Editing a nanobody against an acyl carrier protein

The surface this nanobody covered on its target, an acyl carrier protein from Pseudomonadota, was a largely hydrophobic helix, flanked by phenylalanine-bearing loops on one side and charged residues on the other. All structures and binding effects here were computed, and would need confirming by experiment.

Target sequence: MSEQQVFEHISTIVTRILSDKGQSPATLTPSTELLGGGVGIDSLDLAMLVRELEEVMGFDPFENGFIEFRTAGELAKLYVR

Starting nanobody: EVQLVESGGGLVQAGGSLRLSCAASGRSISNYIVGWFRQAPGKERTFVARISGSGGEIYYADSVKGRFTISRDNAKNTVYLQMNSLKPEDTAIYYCAAIHEESTNPNDLYWGQGTQVTVSS

The two are predicted to dock like this:
Amino acid sequence: MSEQQVFEHISTIVTRILSDKGQSPATLTPSTELLGGGVGIDSLDLAMLVRELEEVMGFDPFENGFIEFRTAGELAKLYVR
Amino acid sequence: EVQLVESGGGLVQAGGSLRLSCAASGRSISNYIVGWFRQAPGKERTFVARISGSGGEIYYADSVKGRFTISRDNAKNTVYLQMNSLKPEDTAIYYCAAIHEESTNPNDLYWGQGTQVTVSS
């Protein structure tokens, strides 16, 4: 799966998370910071995003320890094999 | 290390009420975001409600808004979900989850083991 395809999954999940909270949708780019970047998601939302990505992608890039990321693009790269 | 234990589930008739508790141990969860999620048989786990560490930011899924109330009692290290006007579609295993509000690491998320809620018509 390409980095762009992973990024599109991230965008879709973030949009649903915000909708579930009754908040306005956010437009993400690969450079968008997921926490504190004006997106409106918090630490719980981020944890749920990663859990859903694991289900979609079929593996967990964090299984052997945390790999730091800040942006949507950085998160997407962790799922590219 | 935080451990979460849900309680208060059970069988109730439609229109009834239940109060779920999410009791935390190991450390204070006063600076943790705590959420309730539910999973019906054959369905994915979905958001129900969440409350910030301060208690000032509260969000509900549209399907429960006006019927469910989330609250916290930091002195008891516990978060509650008051469920009123229950419907058969509320039948699910209810899970609480908690993460420190400043965490940037998704692996810092803690889950309880769940409590069954069954609403009969």

Numbering runs sequentially along each chain, without an antibody scheme. Initially, the binder's CDR3 lay across the target helix around S43 to V50 and reached F66 and F69, while CDR2 faced target K21, Q23, D42 and D45. This design served as the first lead, and every edit below is to the binder.

1. With P106L, in CDR3, predicted affinity fell sharply. Proline had nestled against target A47, V50, F66 and F69. Leucine kept the helix contacts but traded the two phenylalanines for F62, suggesting that the compact, rigid ring fitted this hydrophobic patch better.

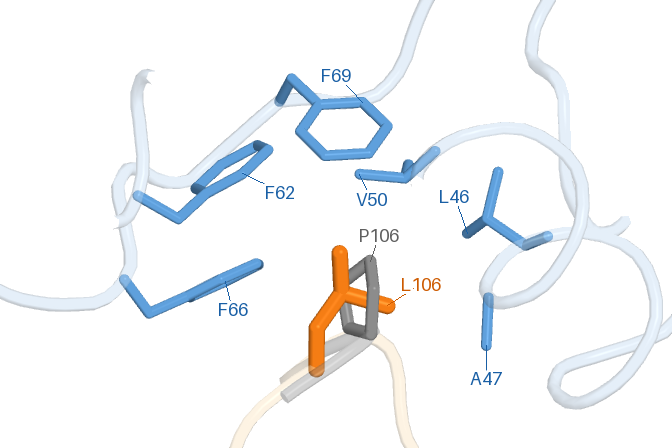
P106L beside target A47, V50, F62, F66 and F69, with the old side chain gray, the new one orange and target residues blue. Throughout, dashed lines are the polar contacts of just the one model drawn; the text counts only contacts that most of the models share.

2. Edited by H100W + S103K, both in CDR3, the binder was expected to bind far less strongly. Position 100 still only grazed target S43, and 103 kept its backbone hydrogen bond there. Binder P106, however, exchanged A47 and F69 for F62, so the bulkier pair may have displaced the loop.

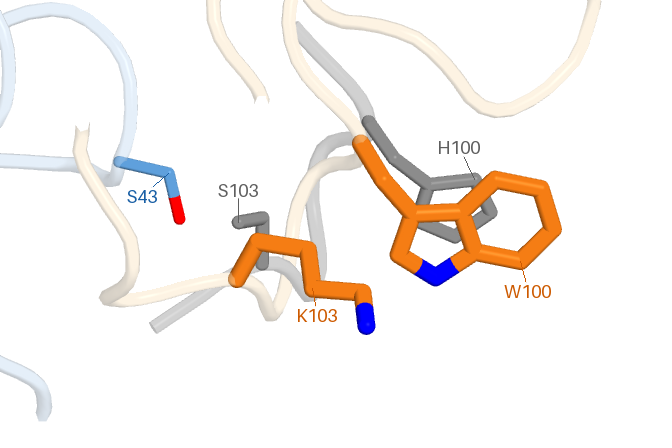
H100W + S103K near target S43.

3. In the E101D + S103N variant, predicted recognition of the target was poorer than in the current lead. The backbone hydrogen bond to target S43 survived at 101 and vanished at 103, though H100 formed one. Binder R50 lost its salt bridge to D45, and P106 left F69. Neither edit could be blamed alone.

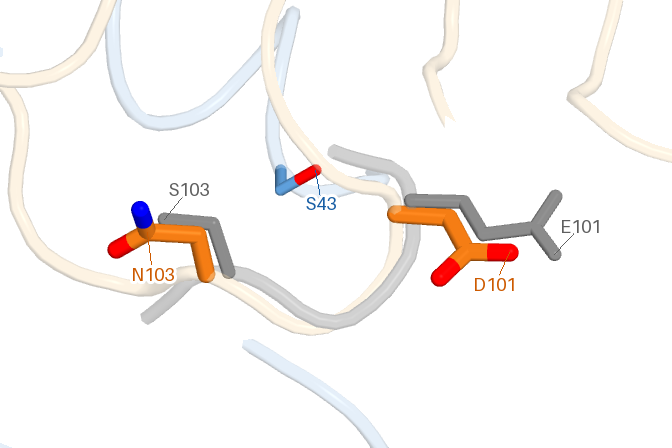
E101D + S103N near target S43.

4. Introduced into the current lead, H100L + P106M produced a computed loss in binding. Leucine, like histidine, hardly met target S43. Methionine lay along L46, A47 and V50 but abandoned F66 and F69, again hinting that a longer hydrophobic chain was a poor substitute for proline.

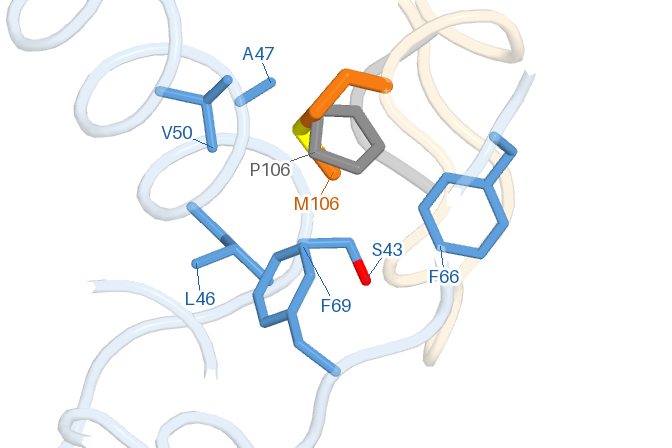
P106M with target L46, A47, V50, F66 and F69.

5. The Y59I + T104F variant was predicted to be a better binder, and became the current lead. In CDR2, isoleucine stayed against target K21 but gave up tyrosine's hydrogen bond to Q23. In CDR3, threonine had reached only L35, whereas phenylalanine also met L46, F66 and R70. Binder N107 gained a hydrogen bond to the F62 backbone, while R50 lost D45. Filling a hydrophobic hollow was a plausible explanation, though neither edit was tested alone.

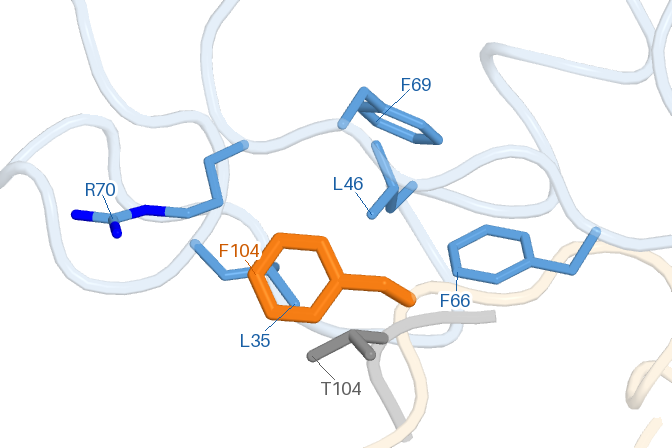
T104F among target L35, L46, F66, F69 and R70.

6. With I59N + N107L, affinity was expected to stay about level, and the current lead was kept. Position 59 still touched target K21. Leucine at 107 replaced the hydrogen bond to F62 with nonpolar contact against F62, G65 and F66, perhaps an even trade.

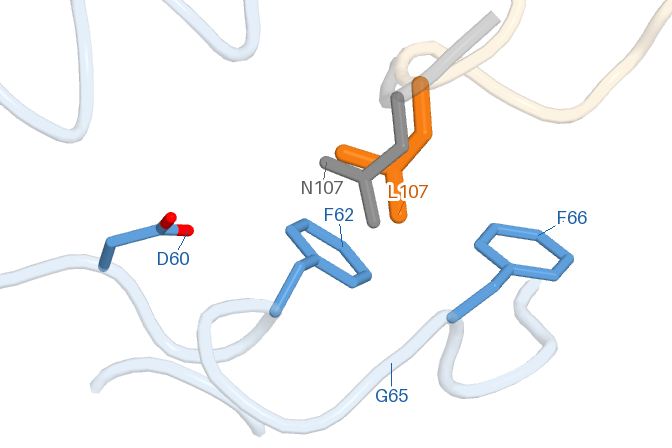
N107L beside target F62, G65 and F66.

7. Edited by S28T, in CDR1, the binder was modelled to bind about as strongly as before. Neither serine nor threonine made lasting contact with the target, and the edit was not retained.

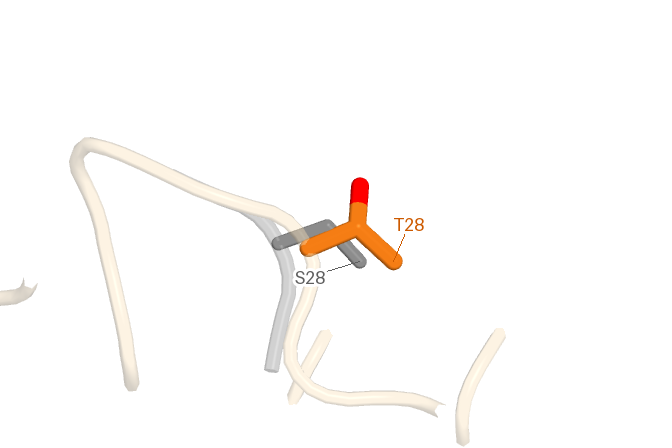
S28T, with no target residue close enough to be drawn.

8. In the R50Y variant, predicted recognition was poorer than in the current lead. This CDR2 arginine had formed a salt bridge with target D42. Tyrosine hydrogen-bonded to D42 and leaned against K21, but its stiff ring may have been awkward in so polar a spot.

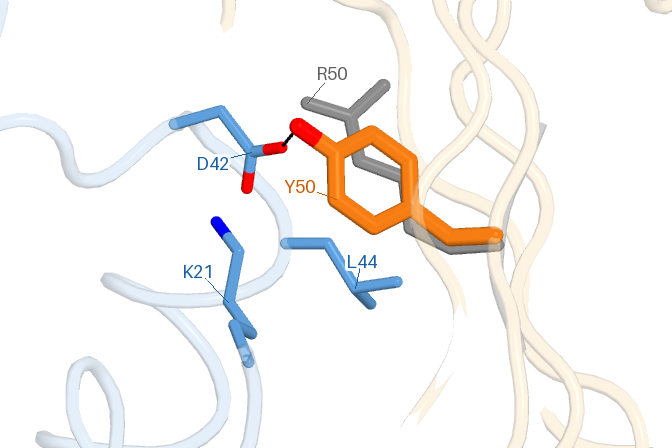
R50Y near target K21, D42 and L44.

9. Introduced into the current lead, I33L produced essentially no change in computed binding and was left behind. Both isomers at this CDR1 position rested against target D42 and L44. Leucine also reached S43, without evident benefit.

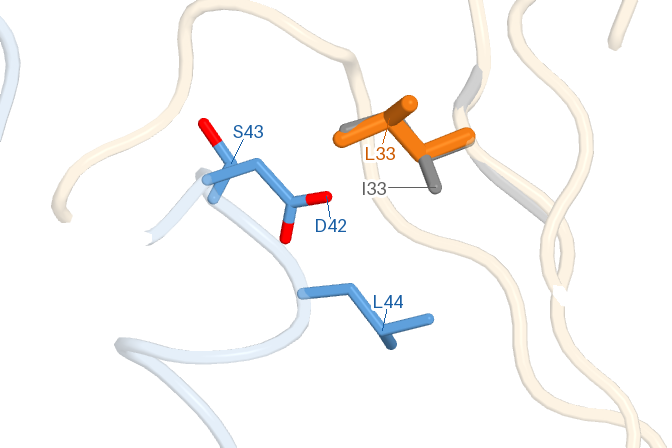
I33L against target D42, S43 and L44.

10. The R50Y + L109M variant was predicted to be a far worse binder. Tyrosine replaced the salt bridge with hydrogen bonds to target K21 and D42, and methionine, in CDR3, spread from A47 onto L44 and M48. The contacts did not explain the drop, but tyrosine alone had cost less, suggesting that methionine added to the damage.

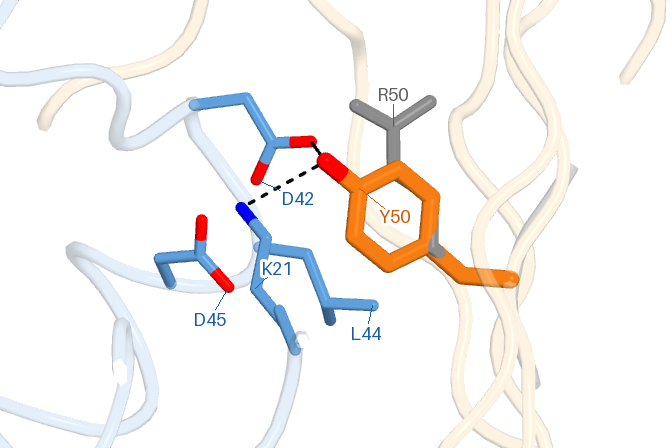
R50Y with target K21, D42, L44 and D45.

11. With I59Q + N107V, predicted affinity dropped steeply. Glutamine merely brushed target K21 and Q23, where isoleucine had sat firmly against K21. Valine lost asparagine's hydrogen bond to F62 without making the contacts leucine had. Both losses may have mattered.

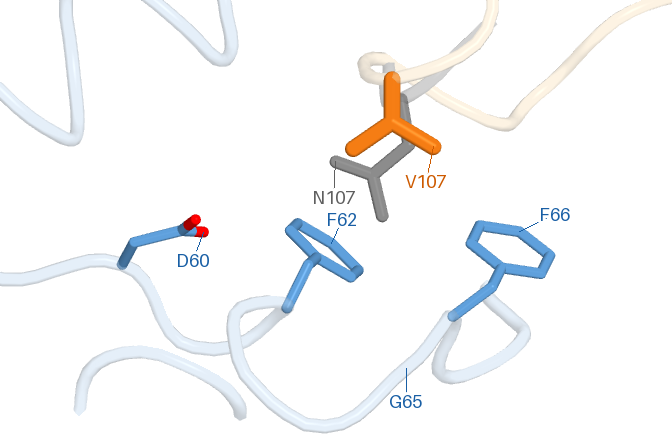
N107V near target F62, G65 and F66.

12. Edited by L109V, the binder was expected to bind much less strongly. Valine still touched target A47, but binder E101 lost its backbone hydrogen bond to S43, F104 left L46, and framework E44 came near the like-charged target E52. The shorter, branched side chain apparently altered how the binder sat.

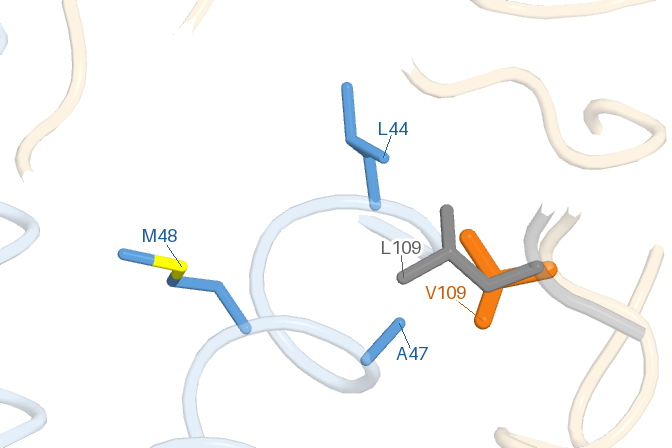
L109V beside target L44, A47 and M48.

13. In the P106I + L109Y variant, predicted recognition was far poorer than in the current lead. Proline had touched target V50, F62 and F66, and leucine A47. The edited binder could not be placed reliably, so its contacts were unknown.

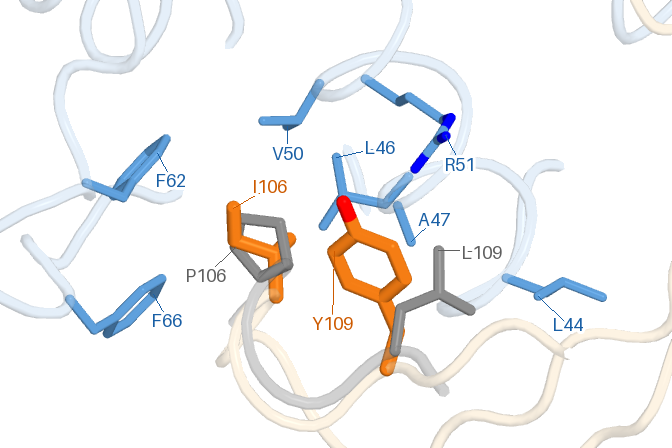
P106I + L109Y with target A47, V50, F62 and F66.

14. Introduced into the current lead, N107G produced a computed loss in binding. The hydrogen bond to the target's F62 backbone disappeared, binder P106 left F62, and F104 left L46. Asparagine may therefore have helped hold its neighbours in place.

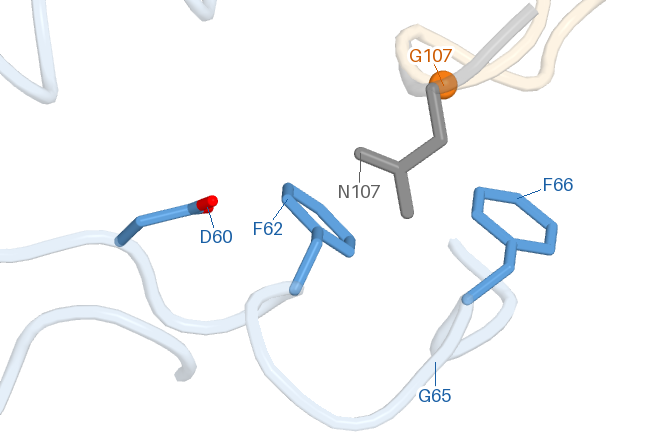
N107G near target F62, G65 and F66.

15. The F104Y + N107V variant was predicted to be a much worse binder. Tyrosine added a hydrogen bond to the backbone of target L35 and swapped F66 for F69, while valine again lost hold of F62. Since both variants containing N107V fared badly, the drop could not be pinned on tyrosine.

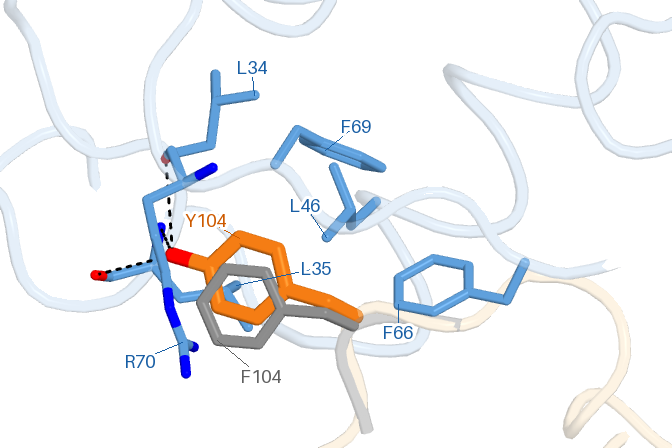
F104Y among target L35, L46, F66, F69 and R70.

16. With Y32D + S103G, predicted affinity increased, making this the current lead. Position 32, in CDR1, had no stable target contact before or after. Glycine gave up the backbone hydrogen bond to target S43, yet binder I33 gained S43, and F104 gained S43 and A47. Glycine's flexibility may have let the phenylalanine settle closer, although a contribution from Y32D could not be excluded.

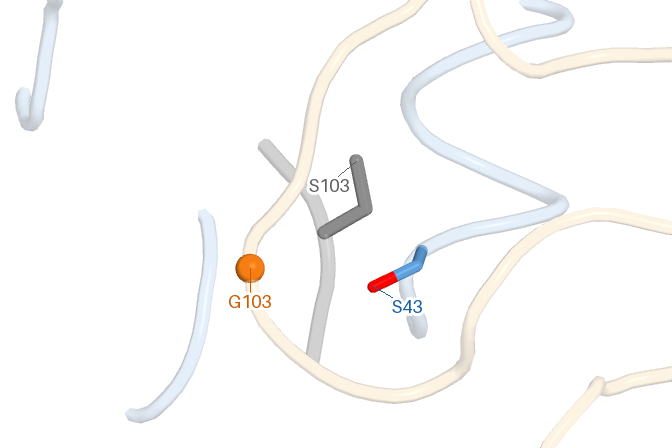
S103G near target S43.

17. Edited by R50K + N105Y, the binder was expected to bind less strongly. Lysine formed salt bridges with target D45 as well as D42, but like arginine held a positive charge near K21. In CDR3, tyrosine touched F66 just as asparagine had. Binder F104 moved from L35 to V50, which P106 lost, so a shifted loop may have outweighed the added salt bridge.

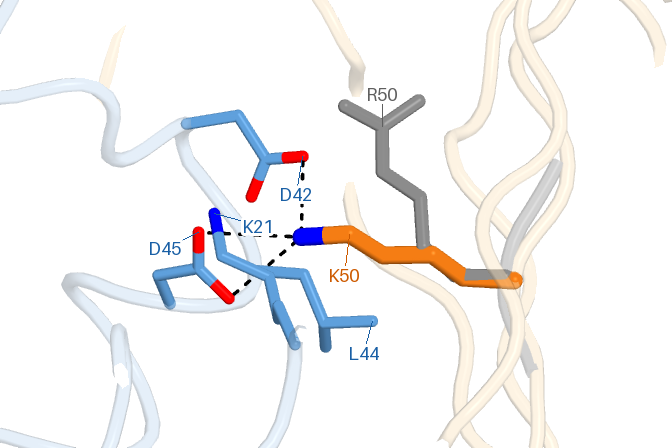
R50K near target K21, D42, L44 and D45.

18. In the R50Q variant, predicted recognition improved over the current lead, and the edit was kept. Arginine had paired with target D42 at the price of sitting beside positively charged K21. Neutral glutamine hydrogen-bonded to both. It probably relieved the repulsion while remaining slim and flexible, unlike the equally neutral tyrosine.

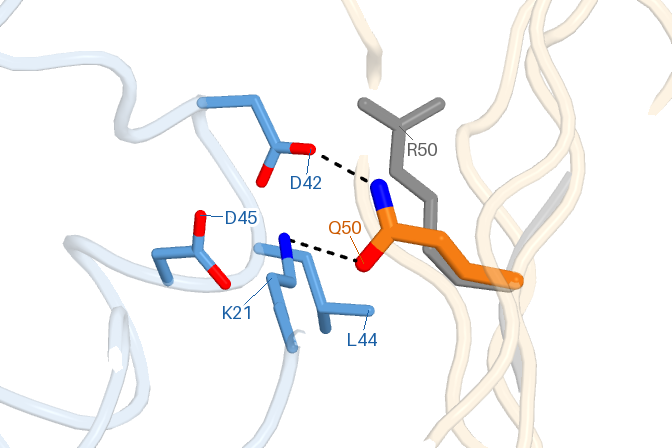
R50Q with target K21, D42, L44 and D45.

The best design overall carried Y32D + R50Q + Y59I + S103G + T104F. It was predicted to bind far better than the starting nanobody, with a confidently modelled interface.

Final nanobody: EVQLVESGGGLVQAGGSLRLSCAASGRSISNDIVGWFRQAPGKERTFVAQISGSGGEIIYADSVKGRFTISRDNAKNTVYLQMNSLKPEDTAIYYCAAIHEEGFNPNDLYWGQGTQVTVSS

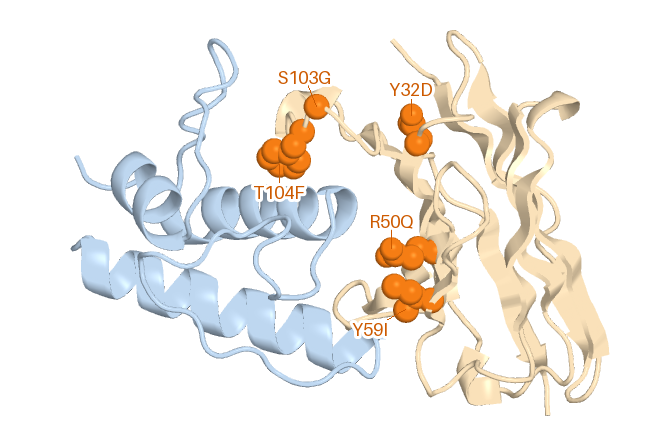
The final complex, with the target pale blue, the binder pale orange and side chains that differ from the start as orange spheres.

For this target, the predictions favored a hydrophobic CDR3 of quite particular shape. Binder F104 lay among target L35, L46, A47, F66 and F69, preceded by a flexible glycine, though both arrived alongside other edits. Proline at 106 suited V50, F62 and F66, and leucine at 109 suited A47. Position 107 seemed to need a side chain able to engage F62, either asparagine by hydrogen bonding or leucine by nonpolar contact. Binder I33, I99, F37 and W111 covered the helix around target L44 and M48, while E101 kept its backbone hydrogen bond to S43.

At the charged edge, the predictions favored neutral, flexible glutamine at binder position 50, bridging target K21 and D42, with I59 also resting against K21. They argued against tyrosine or a positive charge at 50, glycine or valine at 107, and every replacement tried for P106 or L109. Extra contacts alone were a poor guide, as several variants gained some and still lost predicted affinity.